The starting design is a 71-residue minibinder that rests its second and third helices against a putative toxin-antitoxin system toxin component of the PIN family, from Cyanophyceae.

Target sequence: MRLVLDTNVLLAAFLSRGACHDLLEHAQQHHQIVLSAFILEEFSSKLAGKFRVPGPVIDSATQLLTATAELVVPVPLAAPVCRDPDDDWILATALAGACGCLVTGDKDLLAIEEHAGCRILAPAAFWRFEADQSEGR

Starting design: QSMLEEMEEAFEEFEKEFKDKPKAVELAKRLYEDMKEYFKSNPDEDPEQRKQYFLLGKRIMKLLSKFAKKQ

A model of the two together, with the target as the first chain:
Amino acid sequence: MRLVLDTNVLLAAFLSRGACHDLLEHAQQHHQIVLSAFILEEFSSKLAGKFRVPGPVIDSATQLLTATAELVVPVPLAAPVCRDPDDDWILATALAGACGCLVTGDKDLLAIEEHAGCRILAPAAFWRFEADQSEGR
Amino acid sequence: QSMLEEMEEAFEEFEKEFKDKPKAVELAKRLYEDMKEYFKSNPDEDPEQRKQYFLLGKRIMKLLSKFAKKQ
Repeated sequence: MRLVLDTNVLLAAFLSRGACHDLLEHAQQHHQIVLSAFILEEFSSKLAGKFRVPGPVIDSATQLLTATAELVVPVPLAAPVCRDPDDDWILATALAGACGCLVTGDKDLLAIEEHAGCRILAPAAFWRFEADQSEGR
Repeated sequence: QSMLEEMEEAFEEFEKEFKDKPKAVELAKRLYEDMKEYFKSNPDEDPEQRKQYFLLGKRIMKLLSKFAKKQ
């Protein structure tokens, strides 16, 4: 299936071992990860600023992501959906990619549950959703 | 030392395994060379921070390996 991993899921996947890292490895092998310039810019900006990762290492991580993901150009949502406009861009990325799901830990996004056919899931919930999709999909 | 040696070994194994996939090898080589240059240029970096950067580099190399296998 096609999916978006939100910025913080991507950050957790690169910065530690755990559920997000396992999810990224699995999605890279079995699904099509969709990204946008917005998500990549937010990812690299947070690595540089919040986590003080060296620029060359950030470049390697972003080159990996662009080599393995499909980049889409989102269109702004017709009306605001989220409290944070940056979350609307993540949602718009999922819509532009025709994604089956958006994986996030953000409670405001999770509270939406689904938007325009895209399921909004916590990382732990992805595995059950994936299993259900392979049944009669 | 041993972290850079681990990274060098990981790149050499990557290069041997994926020699027929030059884009993947170029990405892995760039990662290794950039990390090596960074650590040579920043010898006074906090040891825990240096360890975290090595672990990040190892995760990136592992993800590159899985990408190269898919090609």

The binder's third helix lays Leu56, Ile60, Leu63, Leu64 and Phe67 along a largely nonpolar surface that includes target Phe14, Leu24, Val57 and Leu64. Beside them, binder Arg59 hydrogen-bonds to the target backbone and binder Lys62 forms a salt bridge with target Glu25. The second helix runs alongside, from target Pro54 to Gln63. All structures and outcomes here are computed, and none has been checked by experiment. Every swap is made in the binder, and each variant is built on and compared with the best design so far.

Q: What happens with tyrosine in place of Gln49 and phenylalanine in place of Leu64?

A: The pair is predicted to be neutral. Gln49 only grazes the target, whereas Tyr49 hydrogen-bonds to the backbone of target Arg52. Binder Tyr53 loses its own bond to that backbone, however, and binder Arg30 leaves target Gln63, so gains and losses may cancel. Phe64 meets target Leu64 just as leucine does. The starting design stays.

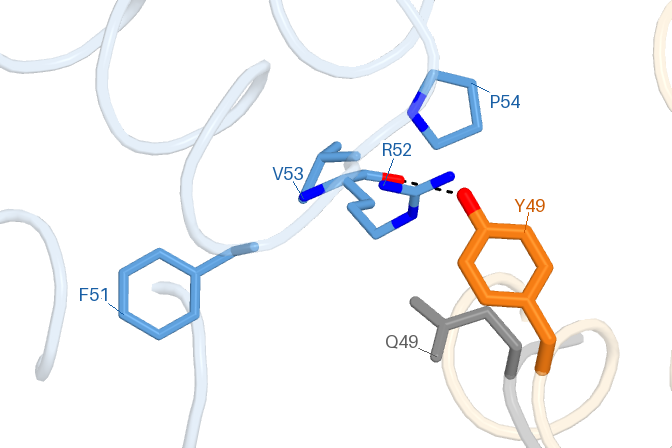
Tyrosine in place of Gln49 near target Phe51, Arg52, Val53 and Pro54, with the old side chain gray, the new one orange and the target's residues blue. The close-ups each come from a single predicted structure, whose polar contacts are dashed; the discussion ignores those that don't recur across predictions.

Q: What about leucine in place of both Gln52 and Lys66?

A: Computed binding goes up, and both swaps are carried forward. Gln52 has no steady partner, but Leu52 packs against target Leu15, a natural nonpolar match. Leu66 lies against target Glu25 and Gln29 as the lysine does, without the backbone hydrogen bond to Gln29. Binder Gln49 and Arg59 also gain bonds to the target backbone. Because the swaps come together, neither can take the credit alone.

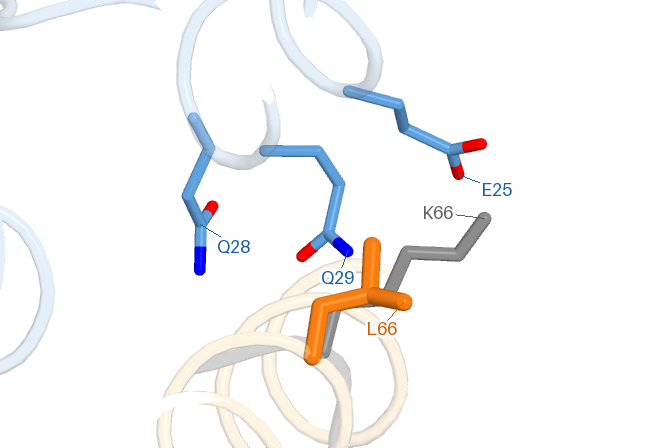
Leucine in place of Lys66, with target Glu25, Gln28 and Gln29.

Q: How does methionine fare in place of Leu27?

A: It is favored by the calculation and is kept. On the second helix, Leu27 touches target Gln63, while Met27 also reaches target Leu64. The longer, more flexible side chain may cover this nonpolar edge better, even though binder Arg30 loses its hydrogen bond to target Gln63.

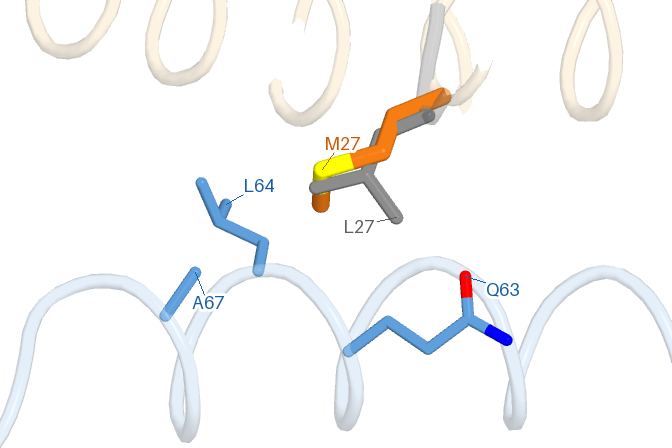
Methionine in place of Leu27, with target Gln63, Leu64 and Ala67.

Q: What does histidine do in place of Leu63?

A: Computed binding goes down, so leucine stays. Leu63 nestles among target Phe14, Leu24, Glu25 and Leu64. Histidine keeps Phe14 and Leu24 and makes side-chain hydrogen bonds to target Gln28 and Thr68, but gives up Glu25 and Leu64, and other contacts shift around it. The new bonds probably cannot repay the cost of burying a polar ring in such a greasy site.

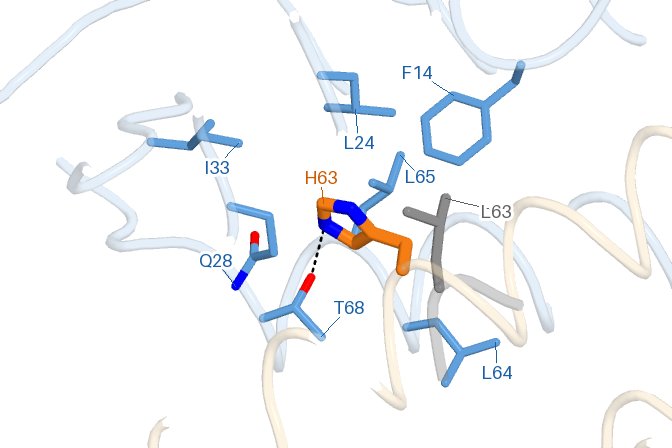
Histidine in place of Leu63, with target Phe14, Leu24, Gln28, Leu64 and Thr68 among the residues drawn.

Q: Does it matter if arginine stands in place of Lys62?

A: Computed binding holds steady, and lysine is retained. Either residue forms the salt bridge with target Glu25, which suggests that the positive charge matters more than the group carrying it. Binder Leu52 slips off target Phe51 without evident cost.

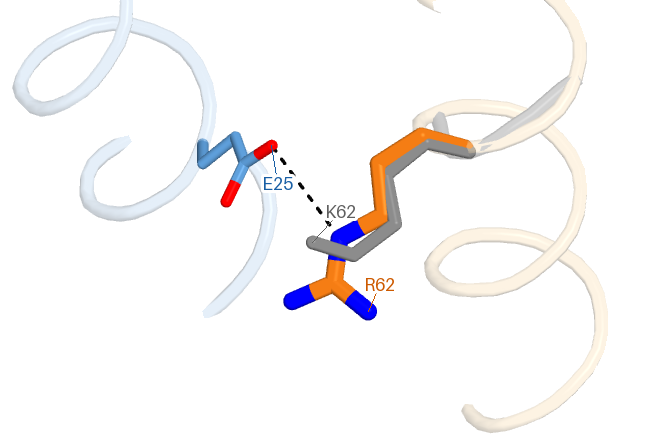
Arginine in place of Lys62, with target Glu25.

Q: What follows from glutamine in place of Asp34 and histidine in place of Tyr38?

A: The calculation has no preference, and neither swap is kept. Position 34 still rests on target Pro56, and position 38 on target Pro54. Proline offers a small nonpolar face with no charge to pair, which the old and new side chains seem to cover about equally well.

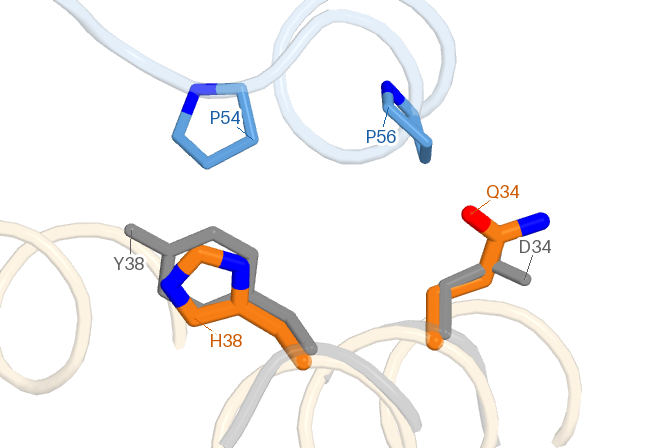
Glutamine in place of Asp34 and histidine in place of Tyr38, with target Pro54 and Pro56.

Q: How does the design respond to isoleucine in place of Tyr53?

A: Computed binding goes up by a large margin, and isoleucine is carried forward. Tyr53 lies across target Arg52, Val53 and Pro54 and hydrogen-bonds to the Arg52 backbone. Ile53 keeps only the packing against Val53 and Pro54, so the contacts alone do not explain the gain. Possibly an aliphatic side chain settles against this loop more easily than a bulky aromatic ring.

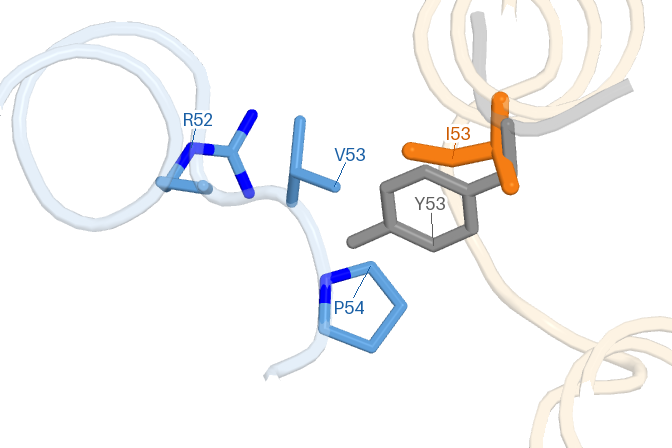
Isoleucine in place of Tyr53, with target Arg52, Val53 and Pro54.

Q: And isoleucine in place of the binder's Leu64?

A: This swap is predicted to be neutral and is set aside. Leucine sits against target Leu64, whereas isoleucine, which branches nearer the backbone, only brushes it. Binder Met27 makes contact with that same target residue in this variant, perhaps making up the difference.

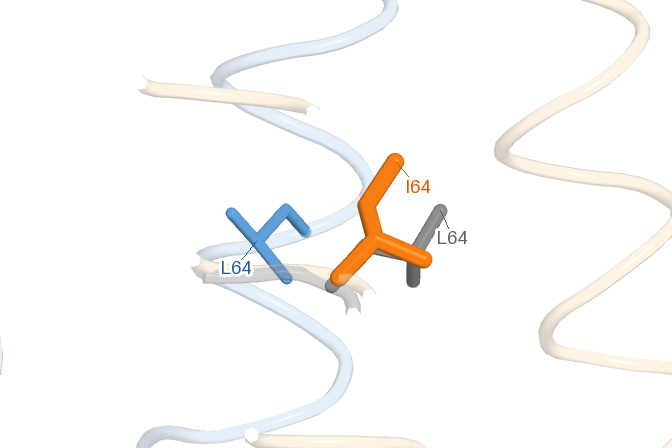
Isoleucine in place of binder Leu64, with target Leu64.

Q: What comes of methionine in place of Leu52?

A: Computed binding is essentially unchanged, so Leu52 remains. Both side chains pack against target Leu15 and Phe51, a patch that appears to accept either nonpolar shape. Binder Leu55 loses touch with target Leu15, to no apparent effect.

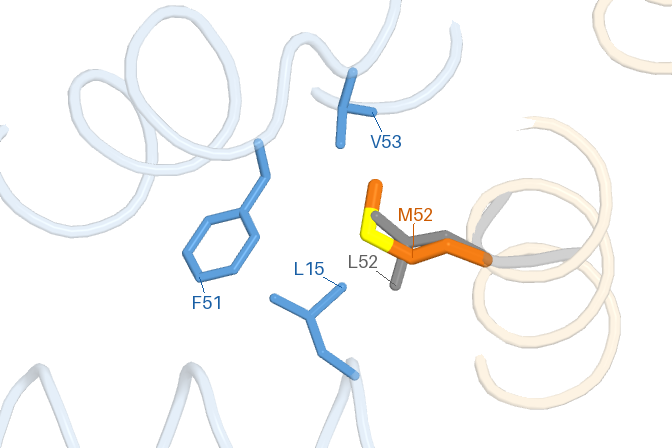
Methionine in place of Leu52, with target Leu15, Phe51 and Val53.

Q: What if leucine goes in place of Met27 and lysine in place of Leu66?

A: This return to the starting residues is disfavored by the calculation, so Met27 and Leu66 stay. In this comparison either residue at 27 touches target Gln63. Lys66 regains the backbone hydrogen bond to target Gln29 but loses the packing against it. These small shifts say little about the cause. The drop agrees with the earlier gain from methionine alone, leaving the share of position 66 uncertain.

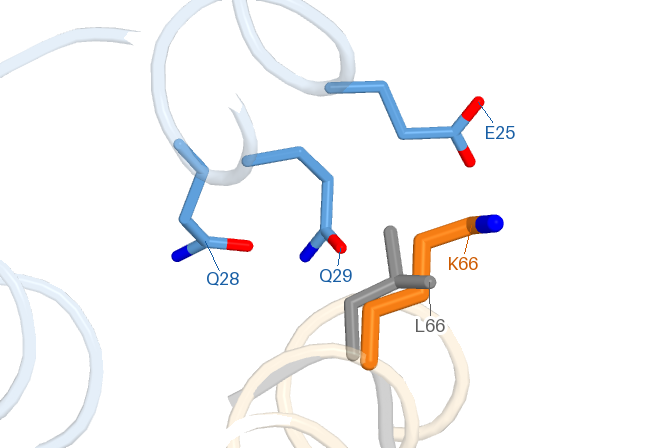
Lysine in place of Leu66, with target Glu25, Gln28 and Gln29.

Q: What is the effect of glycine in place of Leu55 and valine in place of Leu56?

A: The pair is predicted to be beneficial, and both swaps are adopted. Leu55 packs against target Leu15, and Leu56 against target Phe14, Leu15, Val53 and Val57. Afterward, Gly55 merely grazes Phe14 and Val56 keeps only Leu15. Meanwhile, binder Arg59 trades its bond to the backbone of target Ala13 for bonds to those of Phe14 and Leu15.

Glycine usually destabilizes a helix, but less bulk here may let the helix and its arginine seat better against the target. The two swaps cannot be judged separately.

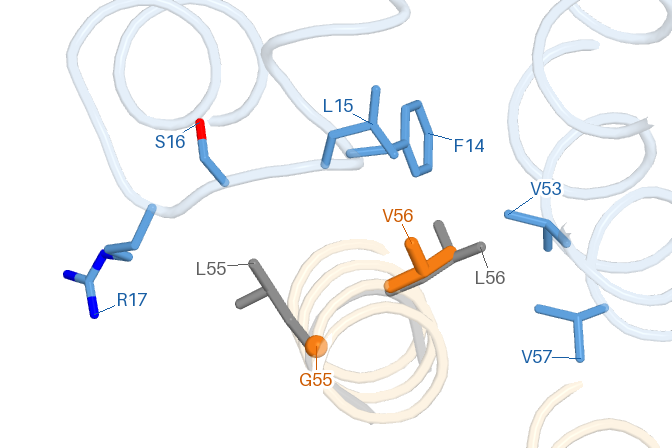
Valine in place of Leu56 and glycine in place of Leu55, with target Phe14, Leu15, Ser16, Arg17, Val53 and Val57.

Q: How about isoleucine in place of Met35 and glutamate in place of Ser41?

A: Computed binding stays level, and the pair is dropped. Ile35 takes over methionine's nonpolar contact with target Val57, while position 41 has no lasting partner before or after.

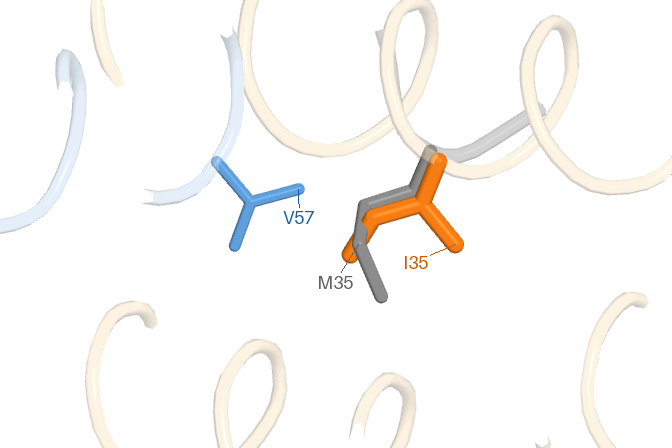
Isoleucine in place of Met35, with target Val57.

Q: What does lysine bring in place of Glu33?

A: The charge reversal is predicted to be neutral, and Glu33 stays. Neither side chain on this part of the second helix engages the target steadily, which probably explains the indifference.

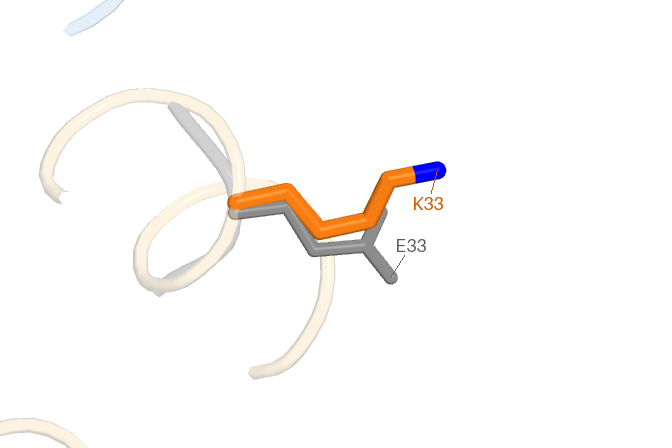
Lysine in place of Glu33, with no target residue near enough to draw.

Q: And tyrosine in place of Phe18?

A: It is neither favored nor disfavored by the calculation, and is not kept. This loop position lies off the interface, so the added hydroxyl finds no target partner. Binder Met35 loses contact with target Val57 without a discernible penalty.

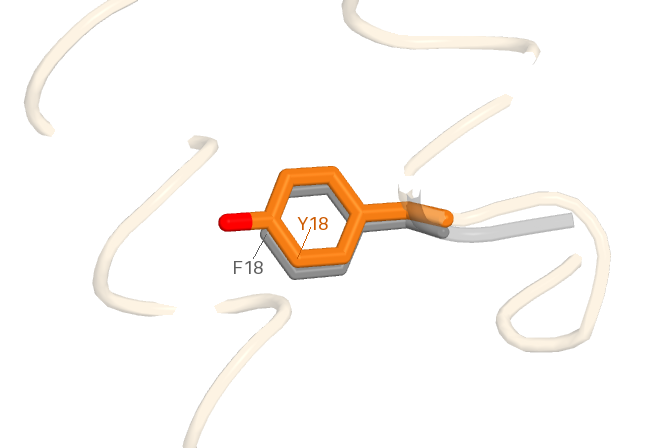
Tyrosine in place of Phe18, with no target residue close by.

Q: What happens with glutamate in place of Lys23?

A: Computed binding is much the same, so lysine remains. As at position 33, neither charge has a stable partner on the target, and there seems to be little to gain or lose.

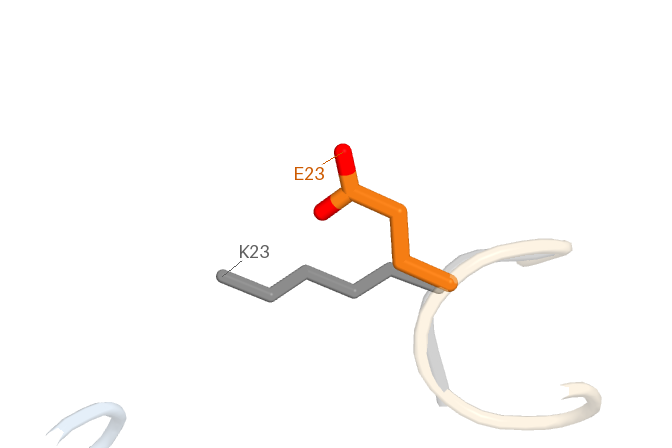
Glutamate in place of Lys23, with no target residue within drawing range.

Q: How does arginine in place of Lys62 fare now that positions 53, 55 and 56 have changed?

A: Again the swap is predicted to be neutral, and Lys62 stays. Both residues lie against target Glu25 and form the salt bridge, so they appear interchangeable in this setting too.

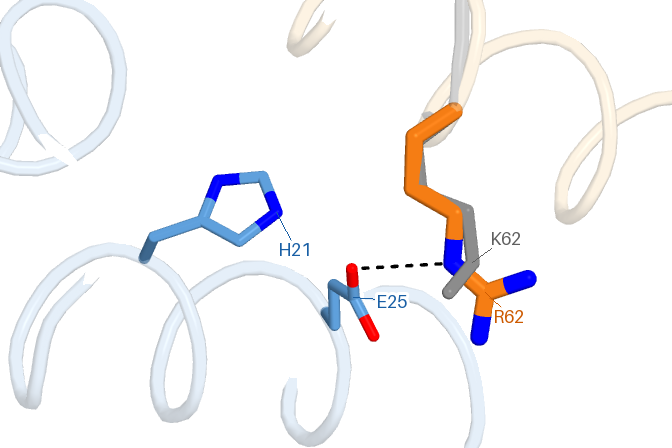
Arginine in place of Lys62, with target His21 and Glu25.

Q: What does methionine do in place of the binder's Leu64?

A: The calculation treats the two alike, and leucine is retained. Methionine preserves the contact with target Leu64, in keeping with a site that tolerates several nonpolar shapes. A salt bridge appears between binder Glu45 and target Arg52, with no net predicted benefit.

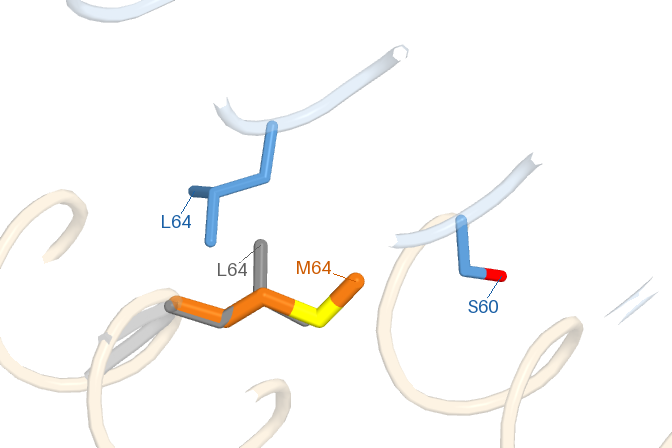
Methionine in place of binder Leu64, with target Ser60 and Leu64.

Q: What about methionine in place of Ile53?

A: Computed binding shows no real change, so Ile53 stays. Isoleucine now touches only target Pro54, while methionine also reaches target Val53 and Val57, and binder Ile60 loses target Ser60. The extra reach appears to add little once the side chain is aliphatic.

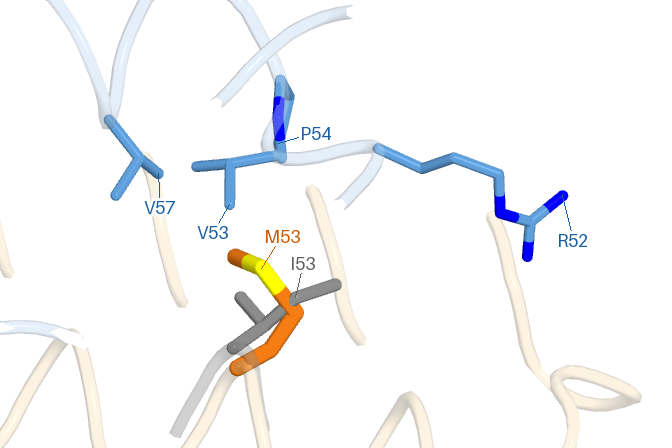
Methionine in place of Ile53, with target Arg52, Val53, Pro54 and Val57.

The best design overall carries Met27, Leu52, Ile53, Gly55, Val56 and Leu66. Its computed binding is far above that of the start, and its interface is predicted with confidence.

Final design: QSMLEEMEEAFEEFEKEFKDKPKAVEMAKRLYEDMKEYFKSNPDEDPEQRKLIFGVGKRIMKLLSLFAKKQ

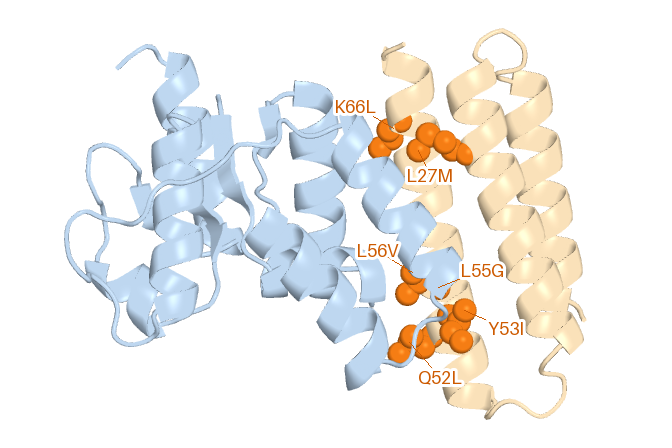
The whole final complex, with the target pale blue, the binder pale orange and the side chains that differ from the start as orange spheres.

Against this target, the predictions favor a mostly nonpolar third helix with polar anchors alongside. Binder Ile60, Leu63 and Phe67 cover the surface from target Phe14 to Thr68, with leucine preferred to histidine at 63. Position 53 does best with isoleucine or methionine against target Pro54. Leucine or methionine suits position 52 beside target Leu15, and small residues at 55 and 56 are favored as a pair. Methionine is preferred to leucine at 27, near target Gln63 and Leu64. Binder position 64 accepts various nonpolar residues, and Leu66 is supported only in combination with other swaps.

The favored design also keeps Gln49, Arg59 and Lys70 bonded to the target backbone, and a positive charge at 62 facing target Glu25. Swaps away from the interface offer no predicted gain. The choices to avoid are histidine at 63, tyrosine at 53 and, more generally, giving up a good nonpolar fit for the sake of a hydrogen bond.